The target is a trigger factor C-terminal domain-containing protein from the Parcubacteria group, possibly a single domain of it. Its site is largely helical, with a short loop, and mixes hydrophobic side chains with polar and charged ones.

Target sequence: MEDVIATYVAELLTKAGIDALPEEFKKDYLQKLRAEVEQRLGIMALGELDEDGLKKFEQIMRENETPDQKMLLEFFNKEIPDFEAKVKKTLAQFSEEFLSSAAKLMDLKKAE

The binder is an antibody Fv, which starts as: VH: QVQLVQSGAEVKKPGASVKVSCKASGYTFTDYYIQWVRQAPGQGLEWMGEINPEFGSTEYTENFKDRVTMTRDTSTSTVYMELSSLRSEDTAVYYCARDLGKSIFFFALGVWGQGTLVTVSS VL: DIQMTQSPSSLSASVGDRVTITCGASENIYRYLNWYQQKPGKAPKLLIYGASILKDGVPSRFSGSGSGTDFTLTISSLQPEDFATYYCQNNLGFGLTFGQGTKVEIK

The predicted pose of the binder on its target:
């Protein structure tokens, strides 16, 4: 099963031009970047739930010790109006922030 | 079942080093970071750092970065934390911990080792 | 660095009492706040994550609330096994920050 968030993060690293790093470092960095993306999506999703939706979310989490990503995304898609569009907006904002930070780092290296 | 089992208590003199082991079982060892947290007698919890068992990469807090080394052995599913140049204030219980594995939203320390008491005395 | 401040540092209570412990964060941490219980000589035990979600096996007398910078752990009717020290913990991002703890003692 292909991990959509992992694919997004890998493409983001490529866009940032961070290909020169050792492969092991890139994989570790990718895991951390993926966790940041997931947390940003979590902030958006929990913020969009109303009181009933939040109670349903809390029940799912109590009933499922380790709910997988697909289960949670299906829940949010059902409970949050226009969820897919909100995901796209969140990822676009994250991409802009990340690429801006990467460009700033490149400028600092040029100034050395 | 997911479990972290730590090495036994240690008594050390100031200036020595200690190496605490944390053996993981019941899950895919390389899929989760391992956190190290210590607790001095009568005190609260202090995060020391983390290790990615897949690559062996680490991050340490500023307080420990010059004295701590975390390593792992993937063949035995074991993480190690070594603290050097020990002082009496390093007397504490040292815990390893792993998150719940709920990847979308939360890093909560749901699995803890039993703790390893390290006593530093002259 | 996000600072976590618990209140009170300690309290005395009787079995059956309603106990409330607060935790303040120096910055907005949204709902990324965990609560742990620790008994003497034991490892901490996760009670609540995501501010309000009870970990599997935790009794329903425990509840968590809050978001942003202000969070509360409530024990609705204190039981003998609840005398312990409680810690809040920020988990926004990868760095971990614990509150200083709240000791709940027998009155």
């Amino acid at each position: 099963m292909e991990d959509v968030i992992a694919t997004y993060v890998a493409e983001l690293l490529t866009k940032a031009g961070i290909d020169a790093l050792p492969e092991e470092f890139k994989k570790d960095y990718l895991q951390k970047l993926r966790a940041e993306v997931e947390q940003r999506l979590g902030i958006m999703a929990l913020g969009e739930l109303d009181e009933d939706g939040l109670k349903k979310f809390e029940q799912i989490m109590r009933e499922n010790e380790t709910p997988d990503q697909k289960m949670l995304l299906e829940f949010f898609n059902k409970e949050i109006p226009d969820f897919e569009a909100k995901v796209k907006k969140t990822l676009a904002q994250f991409s802009e922030e990340f690429l801006s930070s990467a460009a700033k780092l490149m400028d600092l290296k040029k100034a050395e | 079942q997911v479990q972290l089992v730590q090495s036994g208590a240690e008594v050390k003199k100031p200036g020595a080093s200690v190496k605490v082991s944390c053996k993981a079982s019941g899950y895919t060892f390389t899929d989760y970071y391992i956190q190290w947290v210590r607790q001095a007698p009568g005190q609260g919890l202090e995060w020391m750092g983390e290790i990615n068992p897949e690559f062996g990469s680490t991050e340490y807090t500023e307080n420990f970065k010059d004295r701590v080394t975390m390593t792992r052995d993937t063949s035995t599913s074991t993480v190690y934390m070594e603290l050097s140049s020990l002082r009496s204030e390093d007397t504490a219980v040292y815990y390893c911990a792993r998150d719940l594995g709920k990847s979308i939203f939360f890093f909560a320390l749901g699995v803890w080792g039993q703790g390893t008491l390290v006593t530093v005395s002259s | 660095d996000i600072q976590m401040t618990q209140s009170p540092s300690s309290l005395s209570a009787s079995v059956g009492d309603r106990v409330t412990i607060t935790c303040g964060a120096s910055e907005n941490i949204y709902r990324y706040l965990n609560w742990y219980q620790q008994k003497p000589g034991k490892a901490p035990k996760l009670l609540i994550y995501g501010a309000s979600i009870l970990k599997d096996g935790v009794p329903s007398r425990f509840s968590g609330s809050g978001s942003g910078t202000d969070f509360t752990l409530t024990i609705s009717s204190l039981q003998p096994e609840d005398f312990a020290t409680y810690y809040c913990q920020n988990n926004l991002g990868f760095g971990l920050t614990f509150g200083q703890g709240t000791k709940v003692e027998i009155k």

All structures and changes in binding are computed, with none measured in the laboratory. Numbering is sequential along each chain. Binder residues are marked VH or VL, and unmarked residues are the target's. Each candidate is built on, and compared with, the best design so far, called the template.

The first candidate carries VH Ser103Val, at a CDR-H3 position that grazes Glu38. Predicted recognition of the target is essentially intact, and the template stands. The valine makes no steady contact, while VH Phe105 gains Glu38 and loses Phe57, and VH Phe106 gains Leu46. These shifts may offset one another.

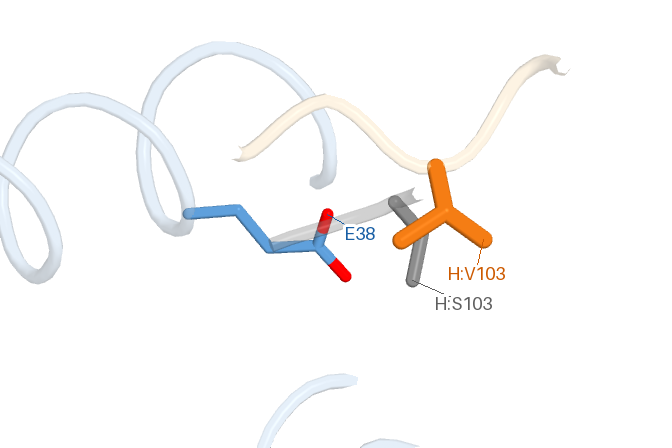
VH Ser103Val near Glu38, with the old side chain gray, the new one orange and target residues blue. Only one of the repeated predictions is pictured each time, with dashes for its possible hydrogen bonds; the description keeps to bonds found in a majority of the models.

The next combines VL Ile53Val and VL Gly93Glu. The CDR-L2 isoleucine rests against Phe57, Glu58 and Met61, and the CDR-L3 glycine hydrogen-bonds to Gln39 through its backbone. Predicted affinity falls, and both are discarded. No reliable pose emerges, so reduced packing and the added charge are only possible causes.

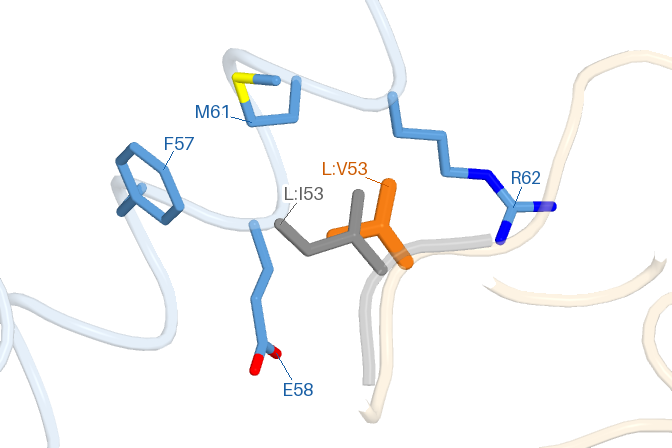
VL Ile53Val with Phe57, Glu58, Met61 and Arg62.

VH Leu100Ile alters a CDR-H3 residue that brushes Thr66, and its partner VL Tyr49His alters a framework ring lying on Met61. If both were made, binding would probably be severely compromised, so neither is kept. The model cannot place this binder confidently. A smaller, more polar ring may cover methionine poorly, though the branching of isoleucine could also matter.

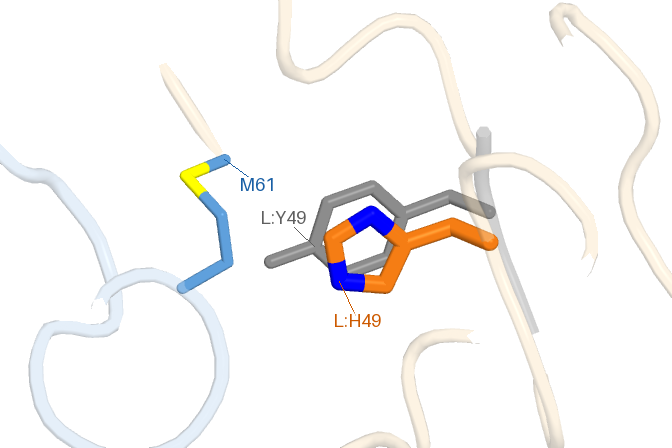
VL Tyr49His beside Met61.

VH Tyr33Gln and VH Ile104Leu follow together. The CDR-H1 tyrosine hydrogen-bonds to Asp28 and leans on Lys32, while the CDR-H3 isoleucine touches Leu72. The pair appears to improve predicted binding and enters the template. The glutamine has no steady contact, the leucine reaches Gln69 as well as Leu72, and VH Phe105 leaves Phe57. Leucine's shape may fit better, but the two effects cannot be separated.

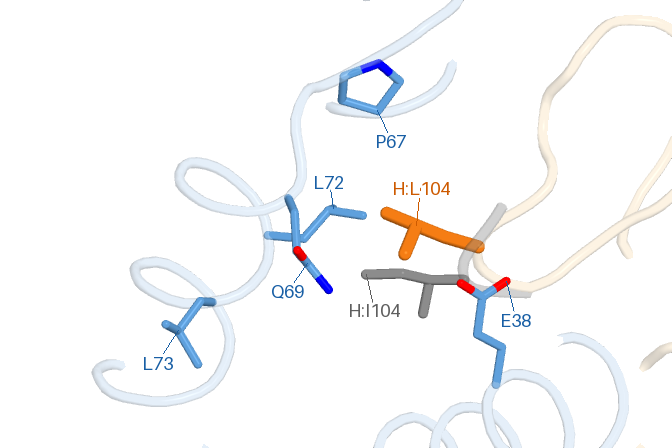
VH Ile104Leu with Glu38, Pro67, Gln69, Leu72 and Leu73.

Another candidate joins VH Ser103Gly, at the position skimming Glu38, to VL Ser52Asn, where a CDR-L2 hydroxyl hydrogen-bonds to Glu58. Its predicted affinity trails the template's by far, and it is dropped. With no dependable pose to inspect, either a looser CDR-H3 or a disturbed bond to Glu58 could be responsible.

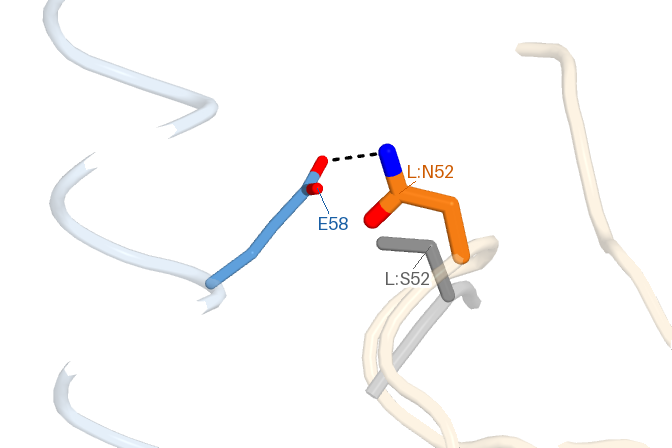
VL Ser52Asn beside Glu58.

VL Tyr30Phe removes the hydroxyl from a CDR-L1 ring that lies against Ile43. In this variant, predicted recognition is poorer, and tyrosine stays. Phenylalanine still meets Ile43, so the contacts do not explain the loss.

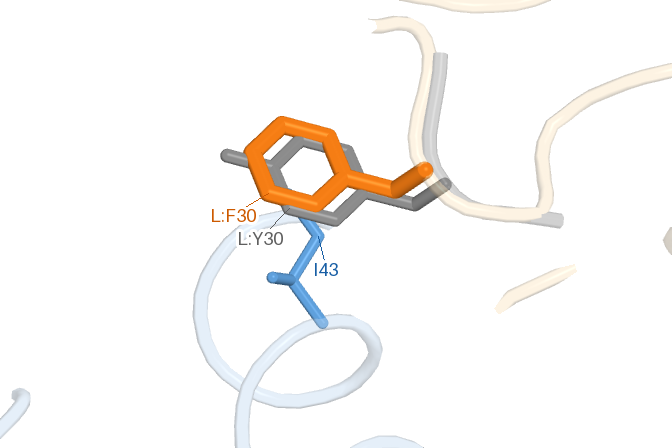
VL Tyr30Phe beside Ile43.

CDR-L3 is next modified through VL Asn91Thr and VL Gly93Asn, at positions whose backbones hydrogen-bond to Gln39. Predicted affinity rises, and this candidate becomes the template. Both bonds persist and no new contact accounts for the gain. The side chains may together steady the loop.

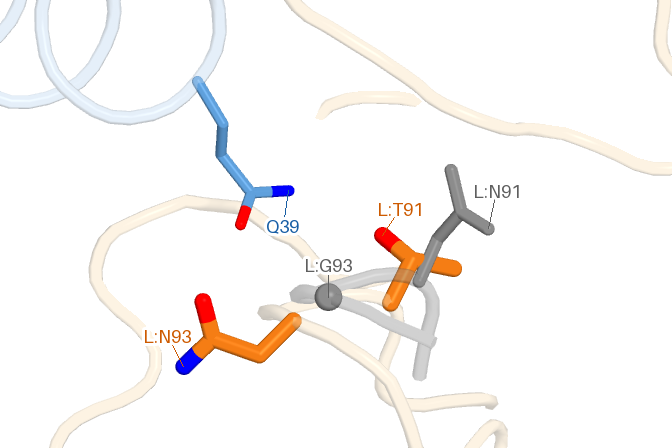
VL Asn91Thr and VL Gly93Asn with Gln39.

VH Glu54Arg reverses the charge of a CDR-H2 residue now only grazing Gln31, while VL Asn93Gly restores glycine at a position bonded to Gln39. With both made, binding would probably be much weaker, and the template is unchanged. The glycine keeps the backbone bond, the arginine finds no steady partner, and VL Ile53 loses Glu58. Repulsion from Lys27 and Lys32 or a more mobile CDR-L3 might contribute.

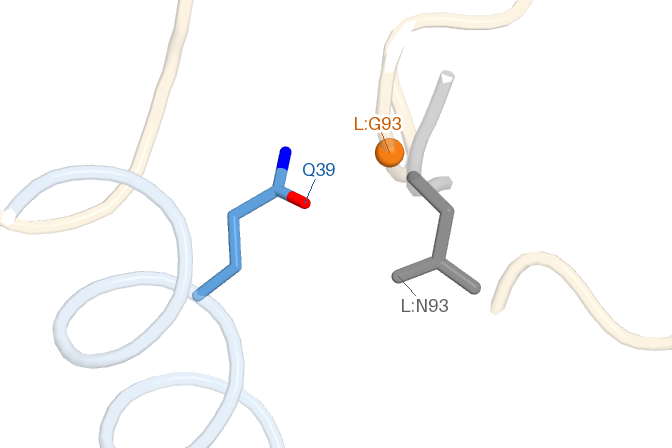
VL Asn93Gly beside Gln39.

VH Phe107Leu shrinks a CDR-H3 residue that has no steady target contact in the template. It appears to improve predicted binding and is carried forward. The leucine makes no steady contact either, but its neighbors rearrange. VH Leu104 trades Leu72 for Gly42 and Phe57, and VH Phe105 leaves Gly42 and Phe76 for Ala35. The benefit is probably indirect, with the smaller side chain letting the loop settle differently.

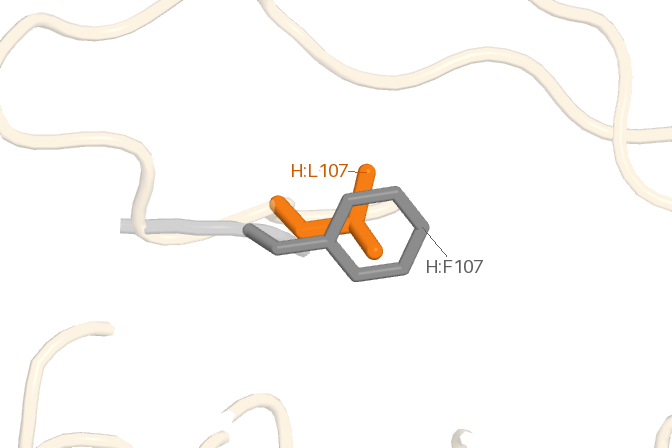
VH Phe107Leu, with no target residue close enough to be drawn.

VH Gln33Trp enlarges a residue lacking steady contacts. It comes with VH Lys102Leu, whose CDR-H3 lysine lies along Met61 and hydrogen-bonds to the Glu65 backbone. Predicted affinity roughly equals that of the template, which is retained. Tryptophan packs against Lys32 and VL Tyr49 regains Met61, but the leucine only brushes Glu65. Added packing may balance the lysine's lost contacts.

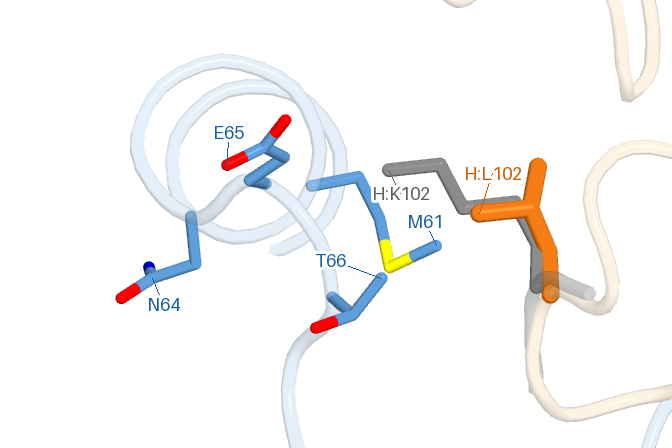
VH Lys102Leu with Met61, Asn64, Glu65 and Thr66.

VH Leu104Ile is paired with VL Lys55Ala. The leucine contacts Gly42, Leu46 and Phe57 and bonds to Glu38 through its backbone, whereas the CDR-L2 lysine has no steady partner. Predicted recognition is poorer, and neither is adopted. Isoleucine touches only Leu72, and alanine has no steady contact. VH Phe105 returns to Gly42 and Phe76, and VH Lys102 loses Met61 and Glu65. Branching near the backbone may hinder the loop's fit, although the alanine's part is unknown.

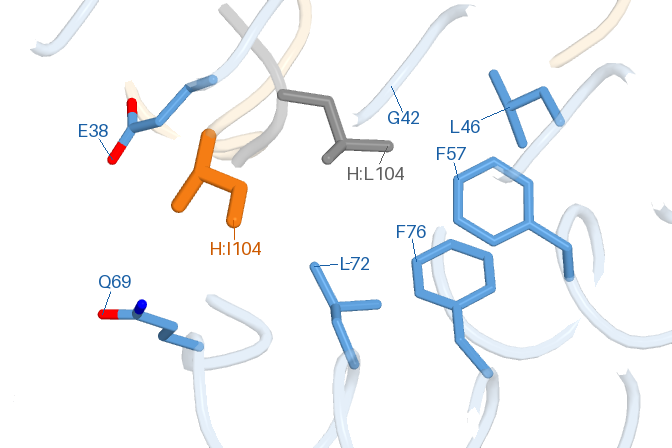
VH Leu104Ile with Glu38, Gly42, Leu46, Phe57, Gln69, Leu72 and Phe76.

Through VL Tyr32Arg, a CDR-L1 ring resting on Gln39 and Ile43 gives way to a flexible, charged side chain. Predicted affinity falls, so tyrosine remains. Arginine packs against and hydrogen-bonds to Gln39 but abandons Ile43. VH Leu104 also loses Glu38 and Phe57, and VH Asn52 loses Asp28. The new bond evidently cannot replace the ring's packing.

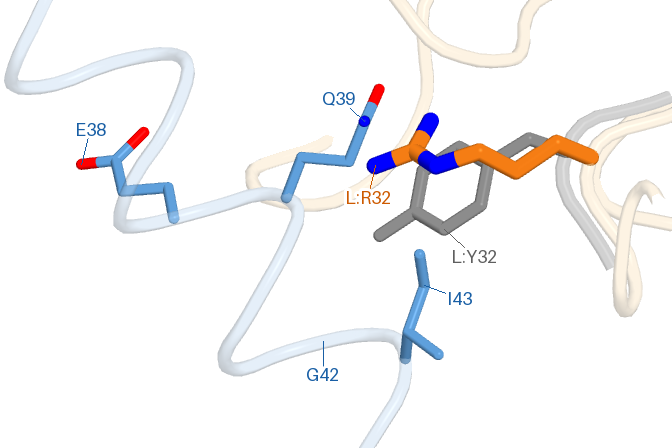
VL Tyr32Arg with Glu38, Gln39, Gly42 and Ile43.

VH Asn52Gln lengthens a CDR-H2 residue that hydrogen-bonds to Asp28 and Gln31, and VL Leu92Ser shortens a CDR-L3 residue skimming Gln39 and Ile43. Together they would probably compromise binding badly, and they are set aside. The glutamine merely grazes Gln31, and the serine Gln39. VH Glu54 loses its bond to Gln31, and VH Leu104 slips from Glu38 and Gly42 toward Leu72. The longer amide may misalign the polar network, though the serine could share responsibility.

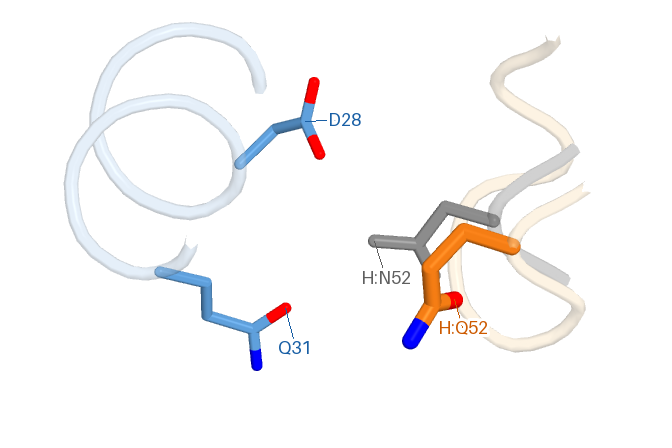
VH Asn52Gln with Asp28 and Gln31.

VL Arg31Met comes with VL Asn93Phe. The CDR-L1 arginine lies against Leu46 and Leu54 and forms a salt bridge with Glu58, while the asparagine's backbone bonds to Gln39. The pair appears to impair predicted binding greatly and is not kept. Methionine retains only Leu46, whereas phenylalanine preserves the backbone bond and adds Glu36. The missing salt bridge is a plausible cause, but it is not tested alone.

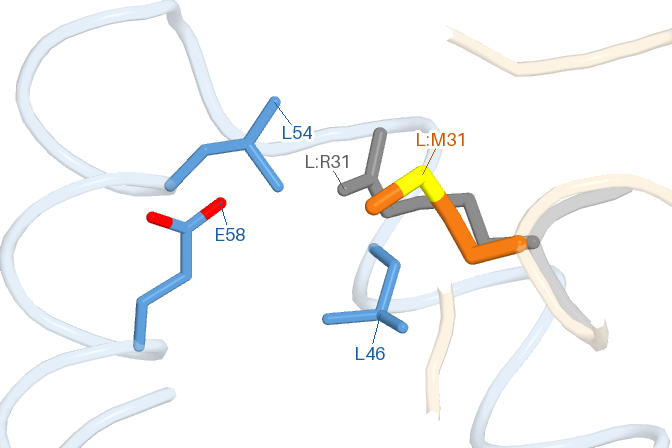
VL Arg31Met with Leu46, Leu54 and Glu58.

The best design is thus the VH Phe107Leu candidate, which also carries VH Tyr33Gln, VH Ile104Leu, VL Asn91Thr and VL Gly93Asn. It is predicted to bind far better than the starting design, with a confidently modelled interface.

Final sequence: VH: QVQLVQSGAEVKKPGASVKVSCKASGYTFTDYQIQWVRQAPGQGLEWMGEINPEFGSTEYTENFKDRVTMTRDTSTSTVYMELSSLRSEDTAVYYCARDLGKSLFFLALGVWGQGTLVTVSS VL: DIQMTQSPSSLSASVGDRVTITCGASENIYRYLNWYQQKPGKAPKLLIYGASILKDGVPSRFSGSGSGTDFTLTISSLQPEDFATYYCQNTLNFGLTFGQGTKVEIK

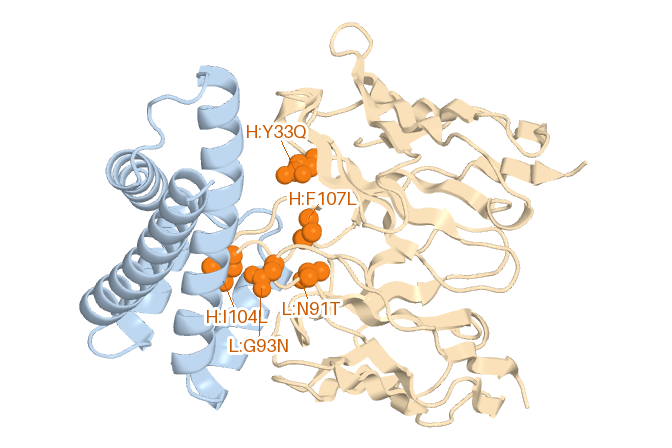
The final complex, with the target pale blue, the binder pale orange and side chains that differ from the start as orange spheres.

For this target, the predictions favor hydrophobic cover of Gly42, Leu46 and Phe57, supplied by leucine at VH 104 and phenylalanine at VH 106, with leucine preferred to phenylalanine at VH 107. Ile43 suits tyrosines at VL 30 and 32, and Met61 is met by VL Ile53. Gln39 takes backbone hydrogen bonds, with threonine and asparagine the favored pair at VL 91 and 93.

Around this center, short polar side chains at VH 52, 54 and 57 engage Asp28 and Gln31, and VH Glu59 pairs with Lys32. Glu58 takes a salt bridge from VL Arg31 and a hydrogen bond from VL Ser52. The predictions argue against replacing either CDR-L1 tyrosine as tried here. More tentatively, since these substitutions come in pairs, they also disfavor lengthening VH Asn52, reversing the charge at VH 54, restoring isoleucine at VH 104 and disturbing the partners of Glu58.